The target is competence protein ComGF from Facklamia.

Target sequence: MNKNRLENHKWQTKLNEALIYQVVFEDEVAFFQLNEENFLEKAQQNLKPTSLEVSDLLTEHKEQLNFTARYHIEGNHINLIQSIHTAKQYEISFEGPKVTLISADGSEIVLERVKR

Starting minibinder: MKKFLKKINNIEDQFKAIEEFLDLLIEYLELKKNGSPEEQKKVAEEIEEFREFFEELRKELKENA

Predicted starting complex, target first:
Amino acid sequence: MNKNRLENHKWQTKLNEALIYQVVFEDEVAFFQLNEENFLEKAQQNLKPTSLEVSDLLTEHKEQLNFTARYHIEGNHINLIQSIHTAKQYEISFEGPKVTLISADGSEIVLERVKR
Amino acid sequence: MKKFLKKINNIEDQFKAIEEFLDLLIEYLELKKNGSPEEQKKVAEEIEEFREFFEELRKELKENA
């Protein structure tokens, strides 16, 4: 149930106005991809480099800006795993089109469903 | 910055590292146009440190696949 609700949608998480990530859960891999169009739009408001220079930069460093994590869902919990030493468990809380992943240390990852 | 780069324990830490990396990349674009050779070299070295850090992290993820 929780697994299907996460896997059947595209999500986004907003770290700030310029830094928005799209998140997809598929086949035990969570894909985190920077919304480049939004970054270009927000970065251009206060930066002197051209949009072409910034776009080229994002393309050049795509492998560092986008990343994956493995996930495992058990009941109301999801484990996000980046290496054998870095695994963190979150409680899954659904609130309409929003899901919040809440860790025991109080940190949260807020995912909002992307409508298409 | 060096201490942070050695301590990625979760997704939240990854986001912070990426934010810092993007800030450096944008700063470098400005310094290529208007910066001294010393400023350009310093930021380029910091960018390379981040790039090496992300490469090591990617190797760890690969080991878990």

All structures and effects here are computed, drawn from comparing predicted complexes rather than from measurement.

Binder I11, in the first helix, sits against the target's F32, F67, L80, Q82 and I109, while binder F54, in the second, touches target Q64. If we introduce I11V and F54M, does predicted binding go down? No, it goes up, and this becomes the working design. V11 keeps all four hydrophobic partners but loses Q82, and M54 still meets Q64, now joined by binder F50. Valine seems sufficient for this pocket, though neither substitution can take the credit alone.

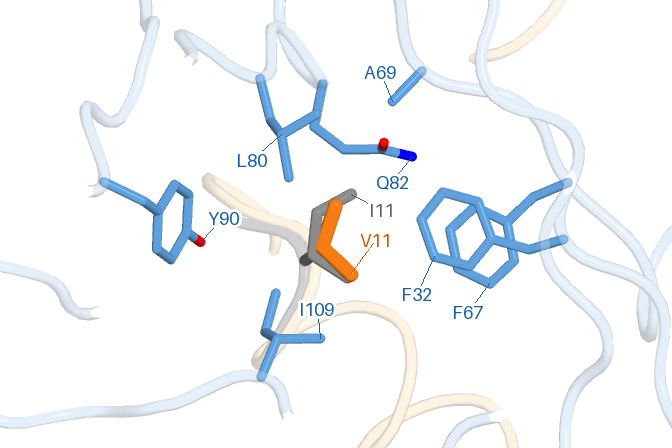
I11V beside target F32, F67, L80 and I109, with the old side chain gray, the new one orange and target residues blue. Each close-up shows one of several predicted models, with close polar atoms joined by dashes; the discussion ignores those that don't recur across predictions.

In the first helix, binder F15 rests on target L15, Y21, F32 and F67, and binder L25 on target L57 and H61. Would skipping F15L with L25A mean missing a better binder? No, predicted binding declines. The new leucine no longer reaches F32, and the alanine loses H61. Both substitutions shrink a hydrophobic side chain, probably leaving the interface less well filled.

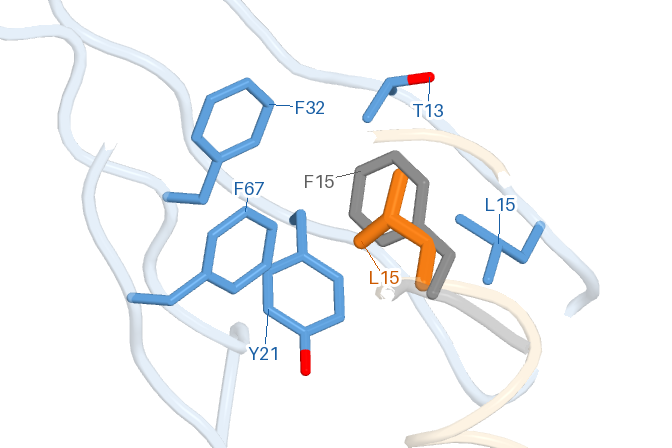
F15L with target L15, Y21, F32 and F67.

Binder N9, in a loop, only grazes target Q82 and T86. Following N9K, how does binding compare with the working design? It is predicted to be comparable, so N9 stays. The lysine merely brushes target H85, T86 and A87, which suggests this position adds little with either side chain.

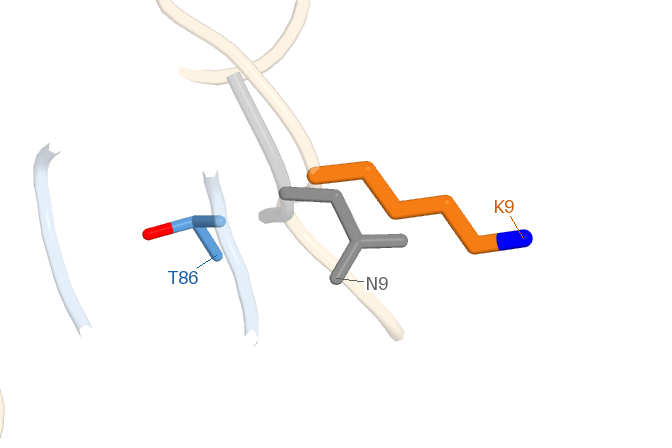
N9K near target T86.

Next in that loop, binder N10 lies against target K88. How does N10Q change affinity? The prediction leaves it about the same, and N10 is retained. The longer amide keeps the contact and adds a hydrogen bond to K88, perhaps worth little because water competes for both partners.

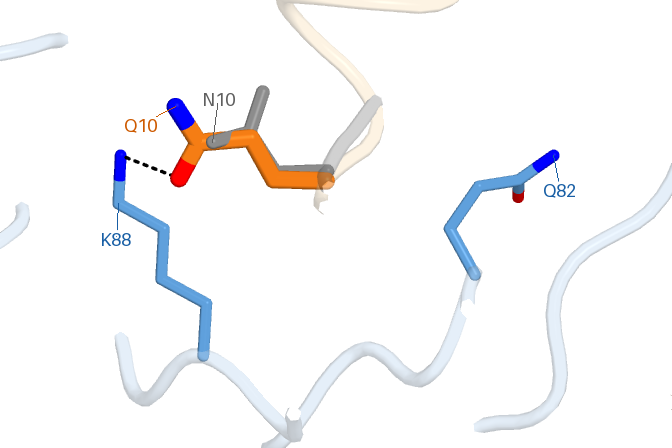
N10Q with target Q82 and K88.

Binder F15 sits in the target's aromatic cluster, and binder R51, in the second helix, touches target Q64. Is F15V with R51L harmful or helpful? It is predicted to be harmful. L51 still meets Q64, but V15 gives up target F32 while picking up L19. Nearby, binder V11 loses target L80 and I109, and binder E12 no longer rests on target Y90. A short, branched side chain probably cannot replace the ring, although R51L may share the blame.

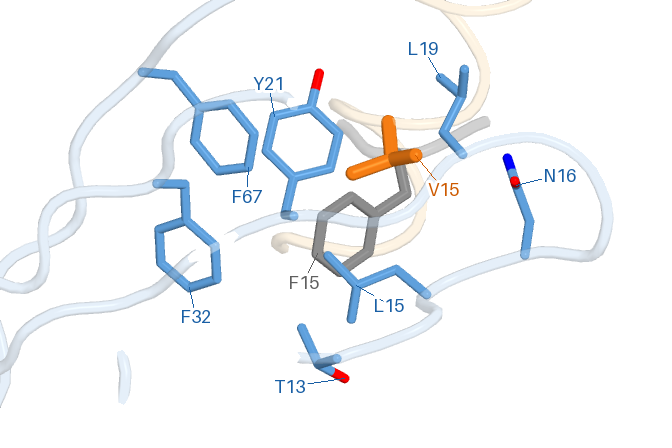
F15V with target L15, L19, Y21, F32 and F67.

Binder E19, in the first helix, touches target L19, and binder L61, in the second, lies on target Q82 and S83. If we introduce E19W and L61H, does predicted binding go down? No, it holds steady, and neither is carried forward. The tryptophan spreads over target N16, A18 and L19, while the histidine keeps only Q82. A gain may offset a loss, or both changes may matter little.

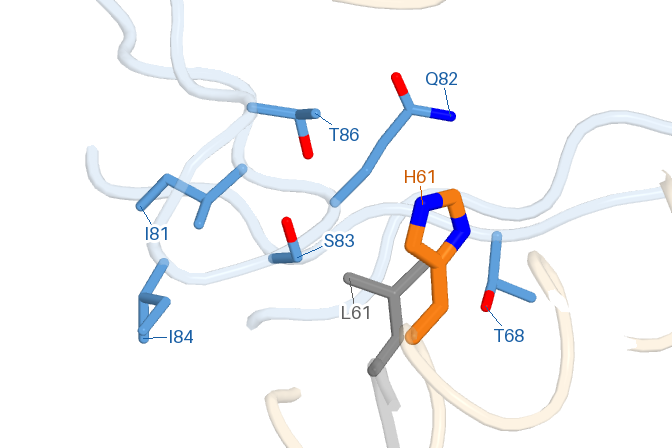
L61H with target Q82, S83 and I84.

Binder F21, in the first helix, lies against target H61, Q64 and L65, while binder E60, in the second, skims target I84. Would passing over F21W with E60N cost us a better binder? No, binding is expected to weaken. W21 has the same partners as before, N60 has no lasting ones, and binder F50 loses target Q64. The bulkier ring may disturb its neighbours, but the contacts offer no clear explanation.

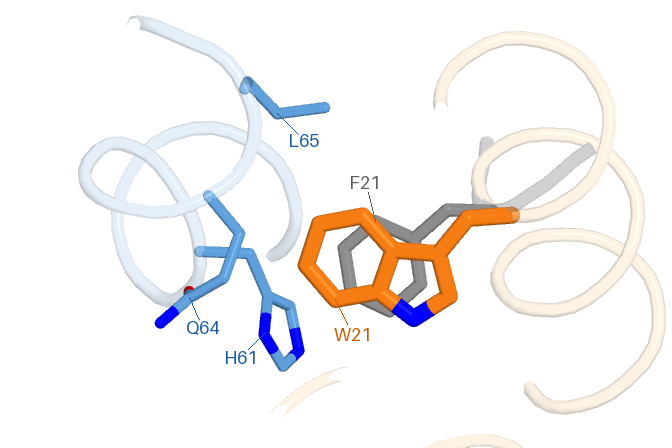
F21W with target H61, Q64 and L65.

Binder L61 covers Q82 and S83 in a target loop. Following L61V alone, how does binding compare? It is modelled as comparable, and the leucine stays. Valine holds Q82 but loses S83, which binder E60 now touches, possibly making up the difference.

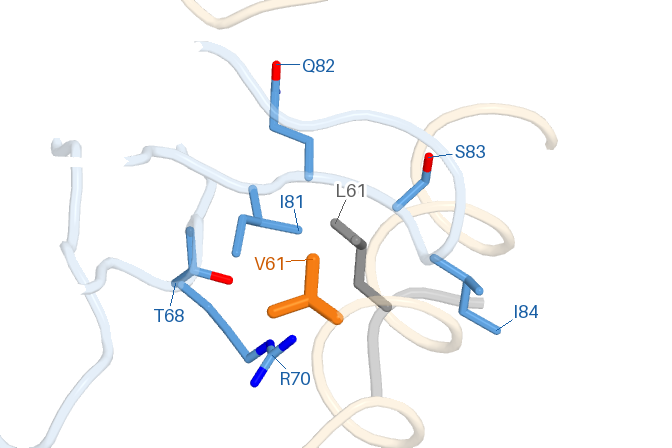
L61V with target Q82, S83 and I84.

Binder L57, in the second helix, makes only glancing contact with target Q82. How does L57H change affinity? The prediction is that it rises, and H57 enters the working design. Histidine forms hydrogen bonds to both the backbone and side chain of Q82, while binder Q14 gives up its own bond to that residue. The polar ring probably suits this loop because it can donate and accept hydrogen bonds, which a leucine side chain cannot.

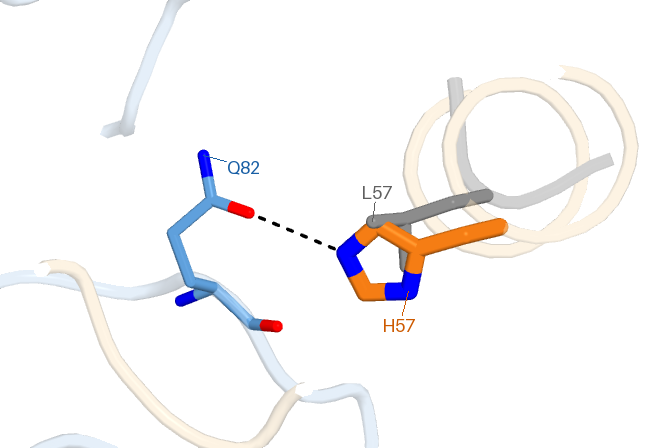
L57H beside target Q82.

In the binder's loop, N9 now brushes target Q82 and S83, and N10 leans on target K88. Is N9K with N10S harmful or helpful? Harmful, according to the prediction. K9 grazes target H85, T86 and A87, S10 has only faint contact with K88, and binder H57 loses both bonds to Q82. N9K alone was neutral earlier, making the serine a suspect, but that was before H57 arrived, so either could be responsible.

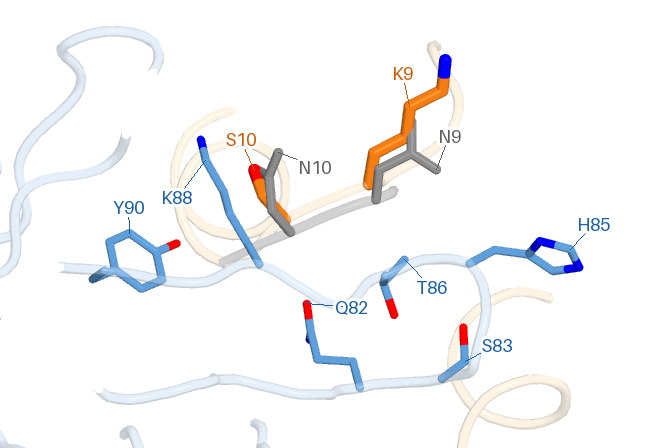
N10S and N9K with target Q82, H85, T86 and K88.

Binder L61 still rests on target Q82 and S83, now one helical turn from H57. If we introduce L61V in this setting, does predicted binding go down? Yes, it drops. Valine again loses S83, and this time binder E60 offers no compensation and loses target I84. Leucine's reach seems to matter more with H57 present, so a substitution tolerated in one design can be costly in another.

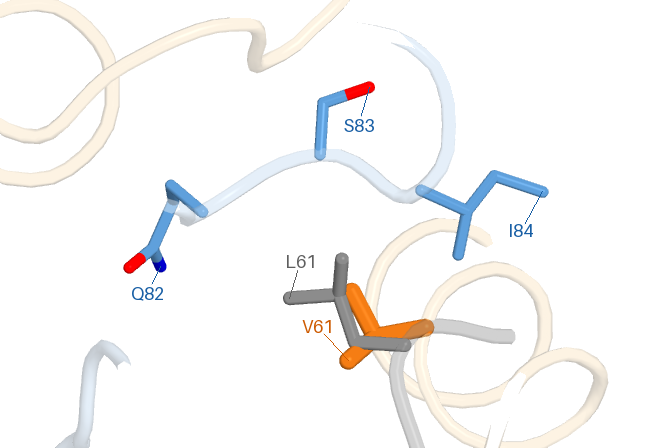
L61V beside target Q82, S83 and I84.

Binder F15 now touches target T13 as well as L15, Y21, F32 and F67. Would leaving out F15L on its own mean missing a better binder? No, computed binding falls. Leucine loses T13 and F32, and binder H57 sheds one bond to target Q82. This isolates a substitution previously seen in a pair, and suggests that the broad phenyl ring spans the patch better than smaller aliphatic side chains.

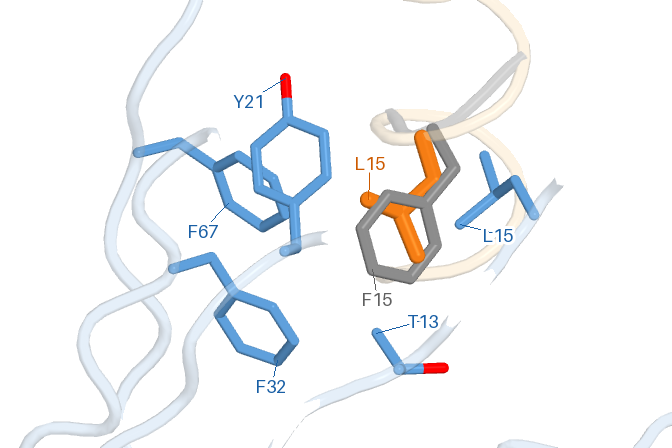
F15L with target T13, L15, Y21, F32 and F67.

Along the second helix, binder R51 meets target Q64, and binder L61 meets target Q82 and S83. Following R51K with L61V, how does the design compare? It is predicted to bind worse. Lysine keeps its charge and Q64 and adds target H61, but valine loses S83. Binder H57 also loses its bond to the Q82 backbone, and binder E60 leaves target I84. L61V was already unfavorable here, so this says little about R51K.

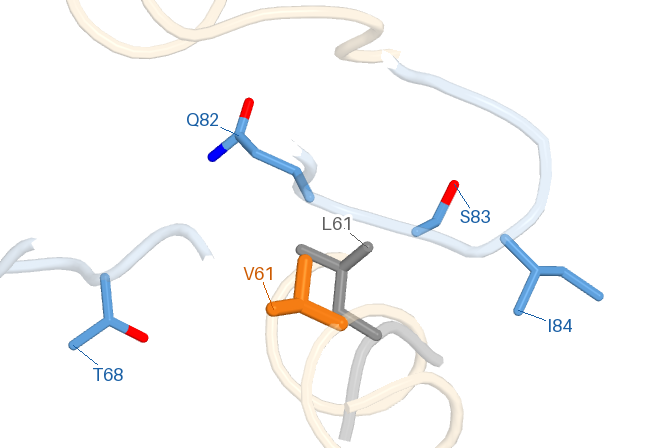
L61V with target T68, Q82, S83 and I84.

Binder K62, also in the second helix, has no persistent contact with the target. How does K62R change affinity? It is expected to stay about the same, and K62 remains. Arginine finds no steady partner either, as might be expected when one positive residue replaces another away from the interface.

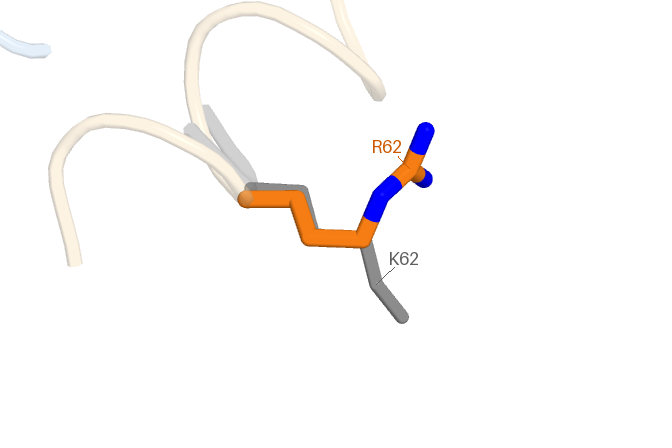
K62R, with no target residue close enough to draw.

Binder E30, in the first helix, touches target P49, while binder L61 lies on target Q82 and S83. Is E30Y with L61V harmful or helpful? The modelled effect is harmful. Aromatic rings often stack on proline, yet Y30 makes no stable contact. V61 keeps both partners this time, but binder H57 loses its bond to the Q82 backbone and binder E60 loses target I84. That last loss accompanies every V61 design containing H57, hinting that valine unsettles its neighbours. The tyrosine's share is unclear.

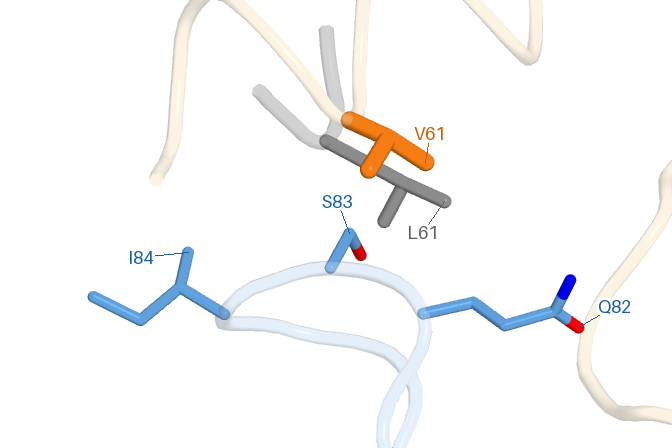
L61V near target Q82, S83 and I84.

Binder H57 is hydrogen bonded to the backbone and side chain of target Q82. If we introduce H57S, does predicted binding go down? Yes, it drops. Serine makes no lasting contact with the target, and binder E60 comes away from target I84. Polarity alone appears insufficient: leucine lacks the bonding groups, serine lacks the length, and histidine has both.

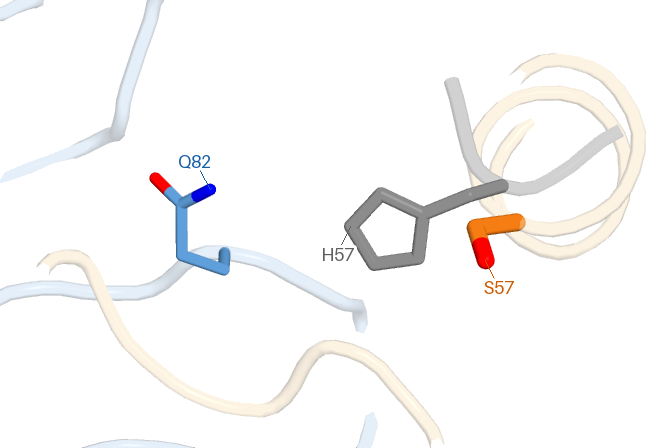
H57S near target Q82.

Binder I26, in the first helix, sits against target F39 and V54, while binder F50, in the second, currently has no steady target partner. Would omitting I26L with F50Y mean missing a better binder? Yes, the pair is predicted to bind better, and both join the working design. L26 keeps F39 and V54 and adds target L47, and binder R58 gains contact with target E63. Y50 stays out of regular contact. Leucine, which branches farther from the backbone, may fit this hydrophobic patch better, though an indirect contribution from tyrosine cannot be excluded.

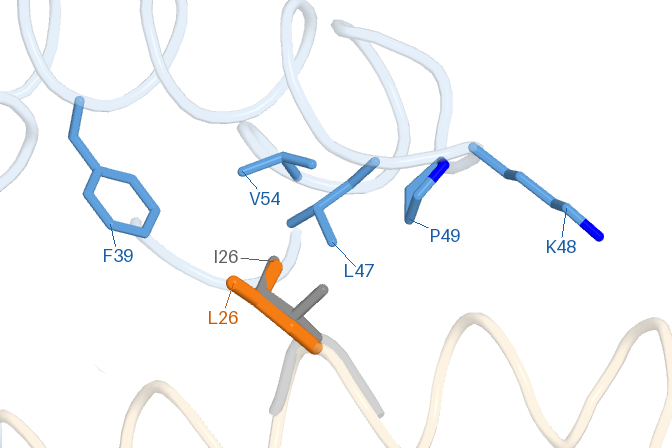
I26L with target F39, L47 and V54.

Binder F21 touches target H61 and Q64, and binder M54 also meets Q64. Following F21M with M54L, how does binding compare? It is predicted to be similar, so the working design stands. Both new side chains keep the same partners, although binder F15 loses target T13 and binder R58 loses contacts with target E63. This patch seems to accept more than one medium-sized nonpolar side chain.

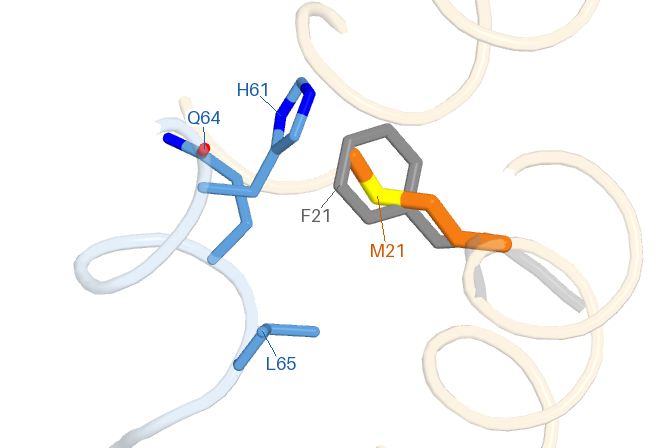
F21M with target H61, Q64 and L65.

The best design overall carries I11V, I26L, F50Y, F54M and L57H. It is predicted to bind far better than the start, with a confidently modelled interface.

Final sequence: MKKFLKKINNVEDQFKAIEEFLDLLLEYLELKKNGSPEEQKKVAEEIEEYREFMEEHRKELKENA

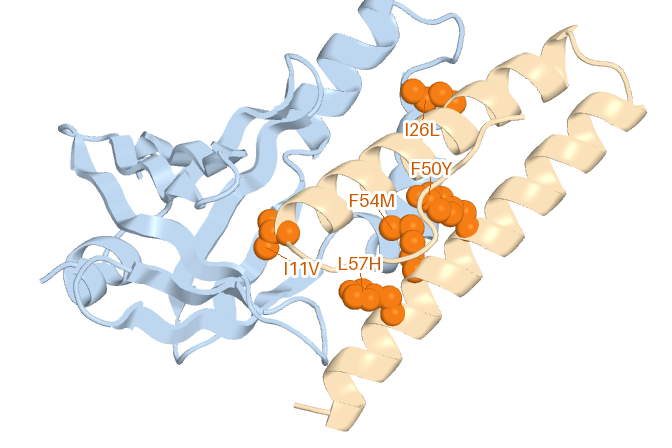
The final complex, with the target pale blue, the binder pale orange and side chains that differ from the start as orange spheres.

The predictions favor a binder whose first helix lays a hydrophobic stripe across ComGF. At one end, binder V11, F15 and I18 cover the strand surface around target Y21, F32 and F67, with phenylalanine preferred at 15 over the smaller residues tried. Farther along, binder L22, L25, L26 and L29 meet target F39, L47, V54, L57 and L65. Charged residues flank the stripe, binder E12 pairing with target K88 and binder K33 with target E53, though neither was varied.

On the second helix, the predictions favor a polar side chain at 57 long enough to hydrogen bond with target Q82, as histidine does, with leucine beside it at 61. Medium-sized nonpolar residues appear to serve at binder positions 21 and 54, while lone substitutions at 9, 10 and 62 bring no predicted gain. The changes to avoid are shrinking F15, shortening H57, and putting valine at 61 once H57 is present. Designs pairing N9K with N10S, or F21W with E60N, are also disfavored, though the residue responsible in each remains uncertain.